# Editing a minibinder against a Eubacteriales acyl-ACP thioesterase

The surface covered by the binder, on an acyl-ACP thioesterase from Eubacteriales, consisted of strands and adjoining loops, where nonpolar side chains lay among arginines and lysines. The 68-residue binder met it with its second and third helices and its C-terminal tail. All structures and binding outcomes described here were computed, and none was measured.

Target sequence: MYSIKERVRYSETDKTGHLTLTGIVNYFQDCSNFQSEELGVGMKFLNERHHGWILSAWQIIVERYPKLCEEIEVGTWPTAFNGLYGTRNFVMNDKHGKCVAYANSIWVFMDTERKRPAKPSKEDIEKYETEPELQMEYAPRKIALPETWEEKEPFSVQKSDIDTNGHVNNSRYVQMALEVADENMAVVQIRVEYKKSALYGDKIFPKMHSEERKVTVKLCDAEDKTFAVVELTGEEK

Starting binder sequence: DFDLDDYDLSDRVRRVVSDLLDALERDGGPETVDAIEDYVRENADEADSDEDEFIANVYFLVEWFSDD

Backbone model:
Amino acid sequence: MYSIKERVRYSETDKTGHLTLTGIVNYFQDCSNFQSEELGVGMKFLNERHHGWILSAWQIIVERYPKLCEEIEVGTWPTAFNGLYGTRNFVMNDKHGKCVAYANSIWVFMDTERKRPAKPSKEDIEKYETEPELQMEYAPRKIALPETWEEKEPFSVQKSDIDTNGHVNNSRYVQMALEVADENMAVVQIRVEYKKSALYGDKIFPKMHSEERKVTVKLCDAEDKTFAVVELTGEEK
Amino acid sequence: DFDLDDYDLSDRVRRVVSDLLDALERDGGPETVDAIEDYVRENADEADSDEDEFIANVYFLVEWFSDD
């Protein structure tokens, strides 16, 4: 397991003094990027070959949200390479080694010239060592959609949403969905399905469906095509 | 011009790919068709070593370009 030791920062907490769900996503994304860079198969290596990994889905389970200044360890490992796509697990542990959050993710290998999925070469994946997957209940990549929606107020992609790839950062879709939901529930699981990238100046037309324990948010363009689907699951009452 | 018969594929793989390409022509999926054709061009030589994976990846391409 590749891992990094961190301390929850002031900028990563909310009004309750705890690491946010978006903060957990950011820690996981950074850990994965750090491993790939250390192995020499990171962004520069892939870009020079006209390749890239696109995050297709998250499933994140949160046992506890760490506090401001809490020491944490974030770990990650690939679990499989299945032709056009691969799977990767994540853990976040407290300083005593107790798991506070864990995840599965699905990644698609892309030919960036032809803008379609491709099978990675031996050179793209040989430096990785796969490890056994976590014992968890795995959800499919596609999120089952409700039949009815509440339309929510549209908003525009901001400059601050854009990352080094010129697209909306994958964690920003989580933050957008949390704002749209405006639910006062303790989220214990989030699932995300990424469909297409949004750009600066795009207008987002959110839709929401709320159940007792589950909120589904669909982030759409003006033609009702989906950027991302976010499913938030709360604690049982 | 793409011709599936130019590739040394098993009857099983050939039938799956052929049926999908035919369906996509009726449903207007030109980007999906191009992607499947390229996948066959690039990976047909390895199809015999893992036919289930080859077929699974062809279906993945169909899903990738599909709408909700």

Each candidate was made from and compared with the parent, the best design up to that point. Edits always name binder residues.

## Phe60Tyr

Phe60, in helix 3, rested against target Leu84, Tyr85, Val108 and Pro117. Replacing it with tyrosine gave a predicted loss, and the parent was kept. Tyr60 retained only the Val108 contact, suggesting that the added hydroxyl fitted poorly in this largely nonpolar patch.

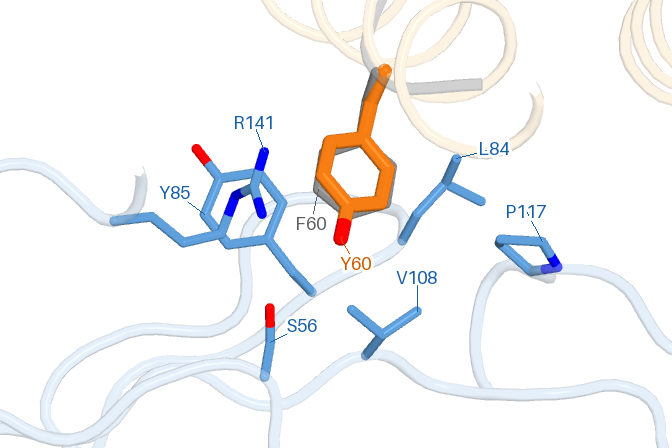
Phe60Tyr is shown with target Leu84, Tyr85, Val108 and Pro117, with the old side chain gray, the new one orange and target residues blue. Dashes in these pictures mark polar contacts in a single prediction; the discussion ignores those that don't recur across predictions.

## Asp38Leu

Asp38, in helix 2, formed salt bridges with target Arg114 and Arg116. Leucine here was predicted to be harmful and was not retained. It only grazed the arginines, and the missing negative charge probably accounted for the result.

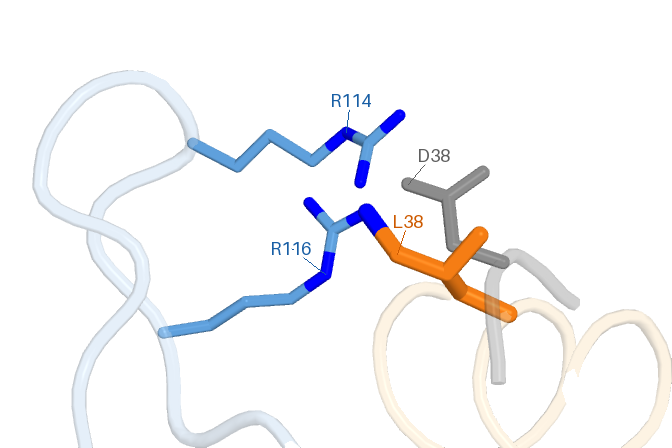
Asp38Leu is shown beside target Arg114 and Arg116.

## Glu63Pro

The first candidate at position 63 placed proline in helix 3, where glutamate had paired with target Arg141 and leaned on Lys142. The predicted loss was large, and the edit was discarded. The binder could no longer be placed reliably on the target. Proline lacks a backbone amide hydrogen and probably disrupted the helix.

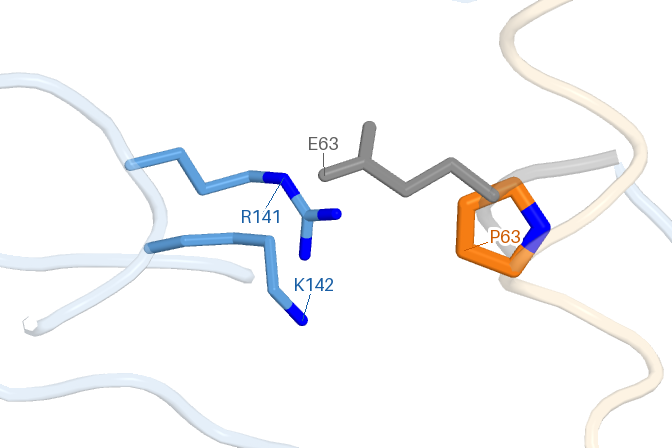
Glu63Pro is overlaid on the parent's pose, near target Arg141 and Lys142.

## Ala56Glu

Ala56, in helix 3, had no consistent contact with the target. Its change to glutamate brought a predicted gain, and this candidate became the parent. Glu56 hydrogen-bonded to target Tyr85, and binder Phe60 gained contact with Arg141. The longer, acidic side chain apparently reached a polar partner that alanine could not.

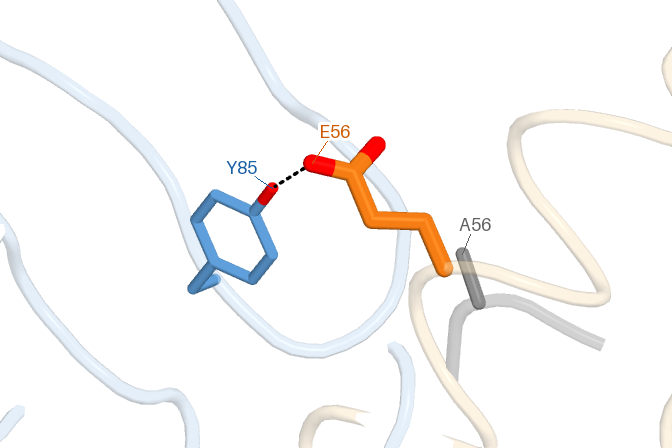
Ala56Glu is shown with target Tyr85.

## Asp34Ser/Asn43Ser/Phe60Thr

In helix 2, Asp34 and Asn43 lay at the fringes of target Arg116 and Lys119, respectively, while Phe60 in helix 3 contacted Leu84, Tyr85, Val108 and Arg141. Together, the edits were predicted to be very harmful, so the parent stood.

Ser34 hydrogen-bonded to Arg116, and Ser43 remained peripheral. Thr60 touched Leu84 and hydrogen-bonded to Tyr85 but lost Val108 and Arg141. Although some contacts formed elsewhere, binder Glu42, Glu56 and Asn57 lost polar interactions. Removal of the aromatic ring was a plausible cause, but no edit was tested alone.

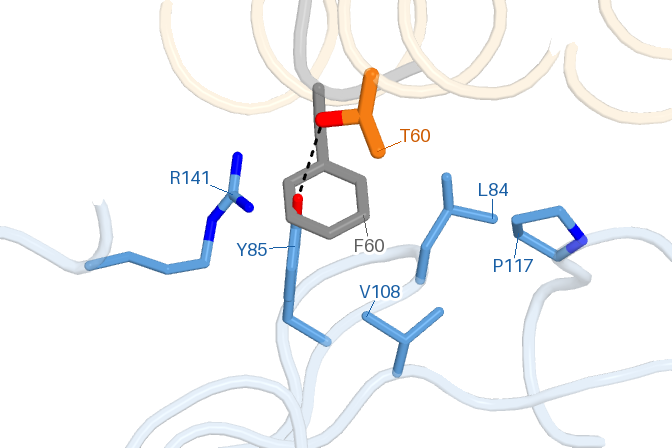
Phe60Thr is shown among target Leu84, Tyr85, Val108, Pro117 and Arg141.

## Glu63Trp

In the parent, Glu63 of helix 3 lay against target Arg141 in a salt bridge. Tryptophan was predicted to be helpful and was carried forward.

Trp63 spread across target Ser56, Ala57, Arg141, Lys142 and Glu193, hydrogen-bonding to Glu193 and, through its backbone, to Lys195. Binder Glu56 took over the Arg141 salt bridge and binder Ser66 bonded to Lys195, although Phe60 lost contact with target Leu84. The broad indole, which can also donate a hydrogen bond, probably filled space that glutamate had left open.

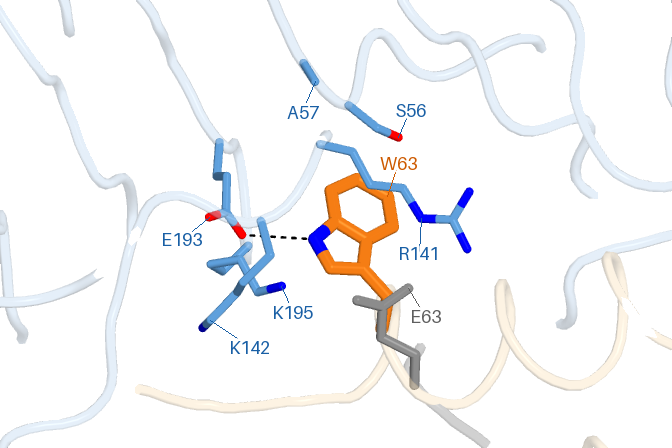
Glu63Trp is shown with target Ser56, Ala57, Arg141, Lys142, Glu193 and Lys195.

## Ala35Val

Ala35, in helix 2, made only glancing contact with target Arg116. Valine produced a large predicted loss, leaving the parent unchanged. Val35 settled against Arg116, while binder Trp63 lost contact with target Ala57. These modest changes did not explain the size of the effect.

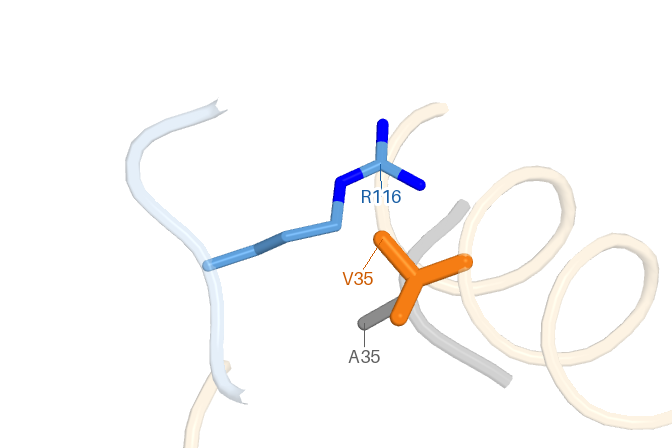
Ala35Val is shown next to target Arg116.

## Ala35Val/Tyr39Phe/Trp64Leu

This candidate combined valine at position 35, where alanine skirted target Arg116, with edits at Tyr39 (helix 2), which touched Leu84, and Trp64 (helix 3), which covered target Ser56, Val108 and Pro117. A predicted gain followed, and all three edits entered the parent.

Val35 rested on Arg116, Phe39 kept Leu84, and Leu64 kept only Val108. Binder Glu53 newly engaged target Gly83 and Lys119, whereas binder Asp38 and Asp67 lost salt bridges to Arg114 and Lys225, respectively. Since valine alone had been unfavorable, its effect seemed to depend on context. The smaller residues at 39 and 64 may have made room for it, but their contributions were not separated.

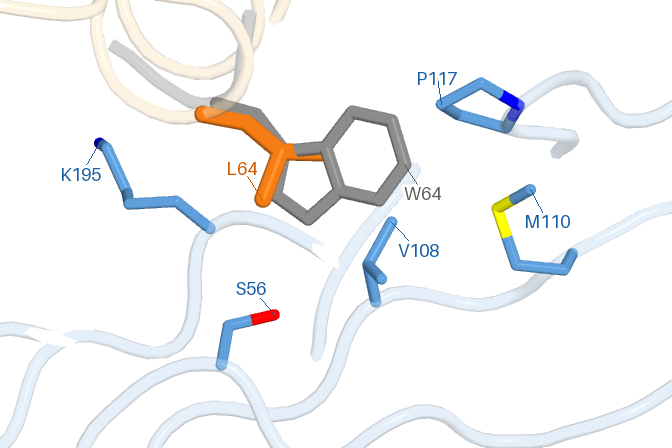
Trp64Leu is shown with target Ser56, Val108, Met110, Pro117 and Lys195.

## Asp34Glu/Asp50Ser/Phe65Tyr

Asp34 in helix 2 brushed target Arg116, Asp50 in a loop had no lasting target contact, and Phe65 in helix 3 lay on Pro117. The combination was predicted to be harmless but offered no advantage, and it was not adopted.

Glu34 paired with Arg116, Ser50 stayed clear of the target, and Tyr65 remained on Pro117. Binder Glu46 gained a salt bridge to target Lys119, while Glu53 lost its hydrogen bond to the Gly83 backbone. These changes may have offset one another.

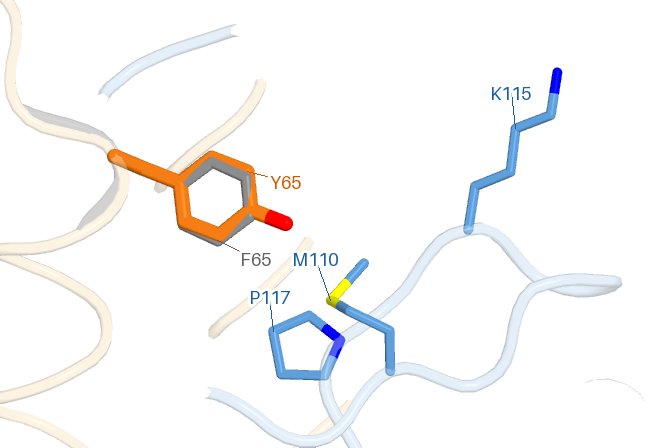
Phe65Tyr is shown near target Met110, Lys115 and Pro117.

## Phe60Met

Phe60 of helix 3 now sat against target Tyr85, Ile106, Val108 and Arg141. With methionine there came a predicted loss, and phenylalanine stayed. Met60 kept Tyr85 and Arg141 but lost Ile106 and Val108, despite new polar contacts from binder Glu46 and Ser66. A flexible chain probably covered this patch less well than a flat, nonpolar ring.

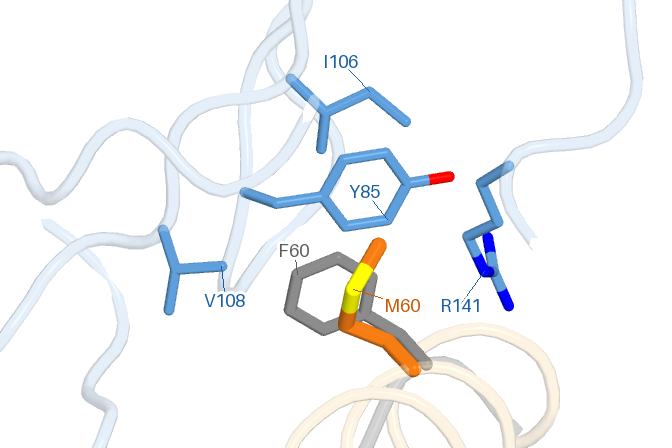
Phe60Met is shown with target Tyr85, Ile106, Val108 and Arg141.

## Tyr59Glu

Tyr59, in helix 3, scarcely reached target Arg141. Glutamate was predicted to be neutral, and the parent was retained. Glu59 was equally marginal and formed no salt bridge, suggesting that proximity to an arginine was not enough to make an acid useful.

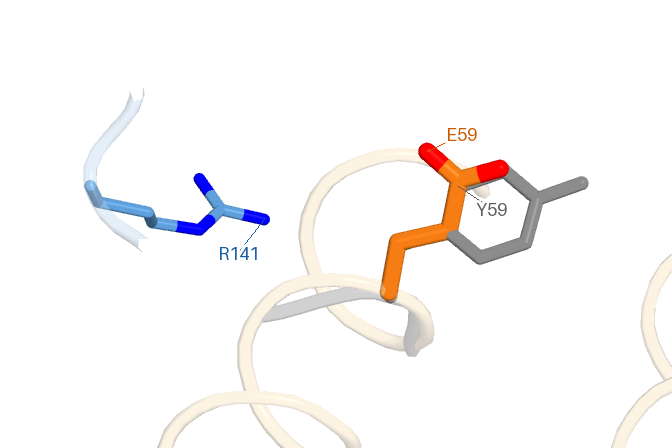
Tyr59Glu is shown near target Arg141.

## Val17Ala/Ile36Leu/Ser66Thr

Neither Val17 (helix 1) nor Ile36 (helix 2) held a target contact, and Ser66, in the tail, lightly touched target Lys142 and Lys195. This set was predicted to be harmful and was dropped.

Ala17 and Leu36 remained off the interface, and the Thr66 backbone hydrogen-bonded to Lys195. Binder Val35 gained contact with target Pro117, and Asn43 with Lys119. The contacts thus offered no explanation, although the binder's internal packing may have suffered.

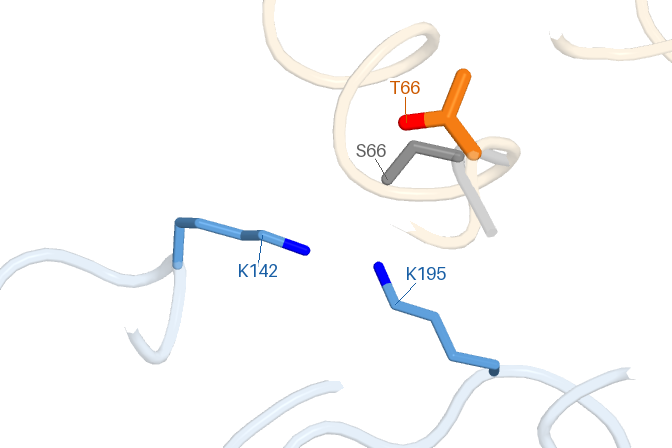
Ser66Thr from the combined candidate is shown with target Lys142 and Lys195.

## Ser49Leu

Ser49, in helix 2, had no persistent target partner. Leucine left predicted binding essentially unchanged and was not kept. Leu49 just reached target Gly83, while binder Glu53 lost its contacts with Asn82 and Gly83, which suggested that those contacts were not essential.

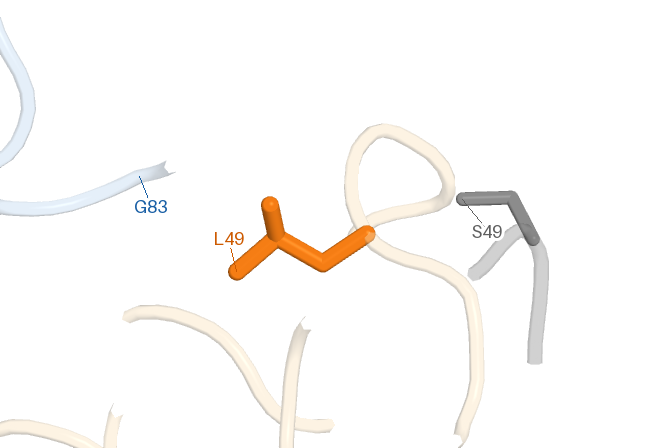
Ser49Leu is shown near target Gly83, with the parent overlaid on the candidate's pose.

## Val17Ala/Glu53Gln/Asp67Asn

Val17 in helix 1 lay off the interface. Glu53 in helix 3 contacted target Asn82 and Gly83, hydrogen-bonded to the Gly83 backbone and paired with Lys119. Asp67 in the tail touched target Lys225 and hydrogen-bonded to Thr226. The outcome was a predicted loss, and the parent stood.

Gln53 kept its packing but lost the hydrogen bond and salt bridge, with binder Glu46 pairing with Lys119 instead. Asn67 preserved the aspartate's contacts, and Ala17 made none. Reduced negative charge could have been responsible, as could Val17Ala, which had also appeared in the previous unfavorable combination.

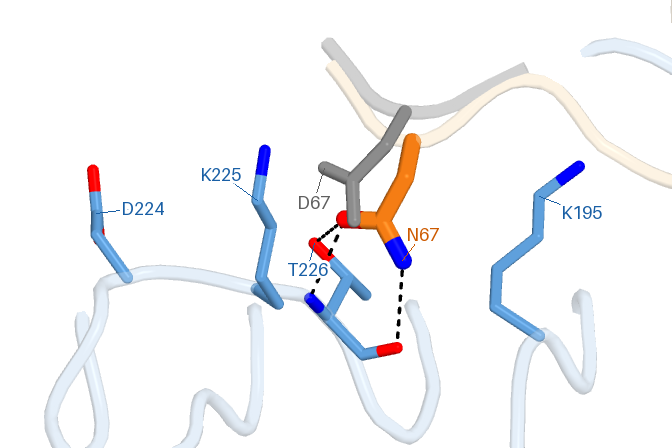
Asp67Asn is shown with target Lys195, Asp224, Lys225 and Thr226.

## Ser66Thr

Here the tail residue Ser66, at the margin of target Lys142 and Lys195, was edited alone. Threonine was predicted to be harmless, without a gain, so serine stayed. Thr66 only grazed Lys195. The earlier predicted loss with Val17Ala/Ile36Leu/Ser66Thr therefore probably involved one or both of the other edits.

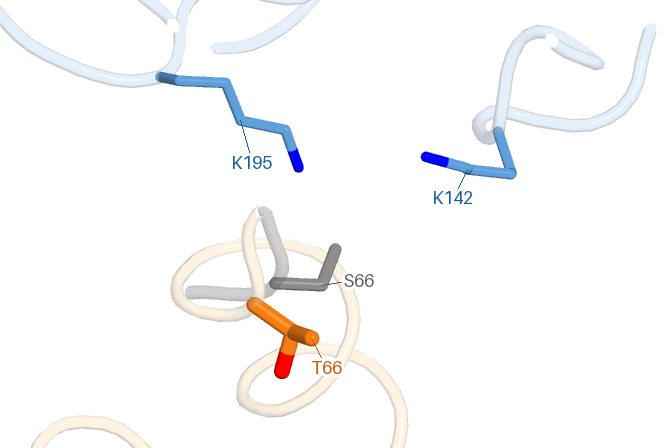
The single edit Ser66Thr is shown with target Lys142 and Lys195.

## Asn57Val

Binder Asn57, in helix 3, hydrogen-bonded to the backbone of target Asn82 and Leu84 and lay against Leu84. Valine was predicted to be very harmful and was not adopted.

Val57 touched Leu84 and Pro117, but the binder shifted. Its Val35 and Asp38 lost their interactions with target Arg116, and Phe39 moved from Leu84 to Arg116, while Glu46 and Glu53 paired with Arg114. The asparagine amide had probably fixed the binder's position through directional hydrogen bonds that valine's side chain cannot make.

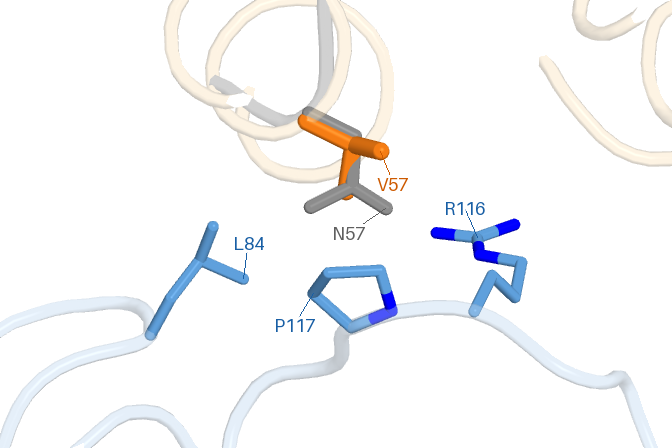
Asn57Val is shown with target Leu84, Arg116 and Pro117, with the parent overlaid on the candidate's pose.

## The resulting design

The best design carried Ala35Val/Tyr39Phe/Ala56Glu/Glu63Trp/Trp64Leu. It showed a large predicted gain over the starting binder, and its interface was modelled with confidence.

Final binder sequence: DFDLDDYDLSDRVRRVVSDLLDALERDGGPETVDVIEDFVRENADEADSDEDEFIENVYFLVWLFSDD

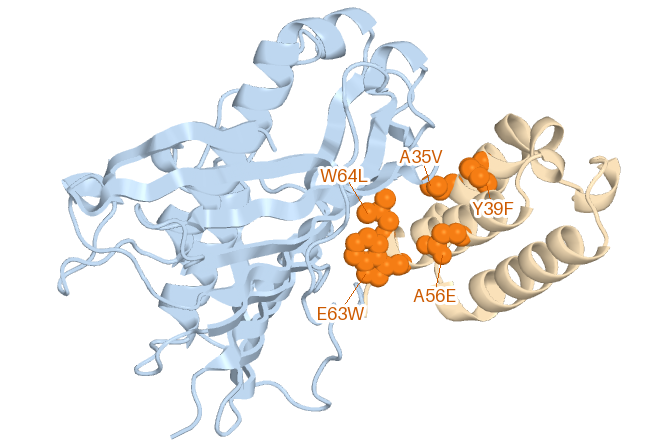
The final complex is shown with the target in pale blue, the binder in pale orange and side chains differing from the start as orange spheres.

## What the predictions favor on this target

The predictions favored an intact helix 3 carrying phenylalanine at 60 against target Tyr85, Ile106 and Val108, tryptophan at 63 between Arg141 and Glu193, and asparagine at 57 to hold the backbone of Asn82 and Leu84. Acids were favored where they reached a partner, as binder Asp38 did with target Arg116 and binder Glu56 with Tyr85 and Arg141.

Val35, Phe39 and Leu64 were supported only as a set. Binder Leu61 and Phe65 on target Pro117, Glu42 on Arg114 and Glu53 on Lys119 also lined the modelled interface, but their individual value was not established. Binder positions 49, 59 and 66 tolerated the single edits tried.

The predictions argued against proline at 63, tyrosine or methionine at 60, leucine at 38, valine at 57, and valine at 35 without its companion edits. Less firmly, they discouraged threonine at 60 and alanine at 17, each seen only in unfavorable combinations.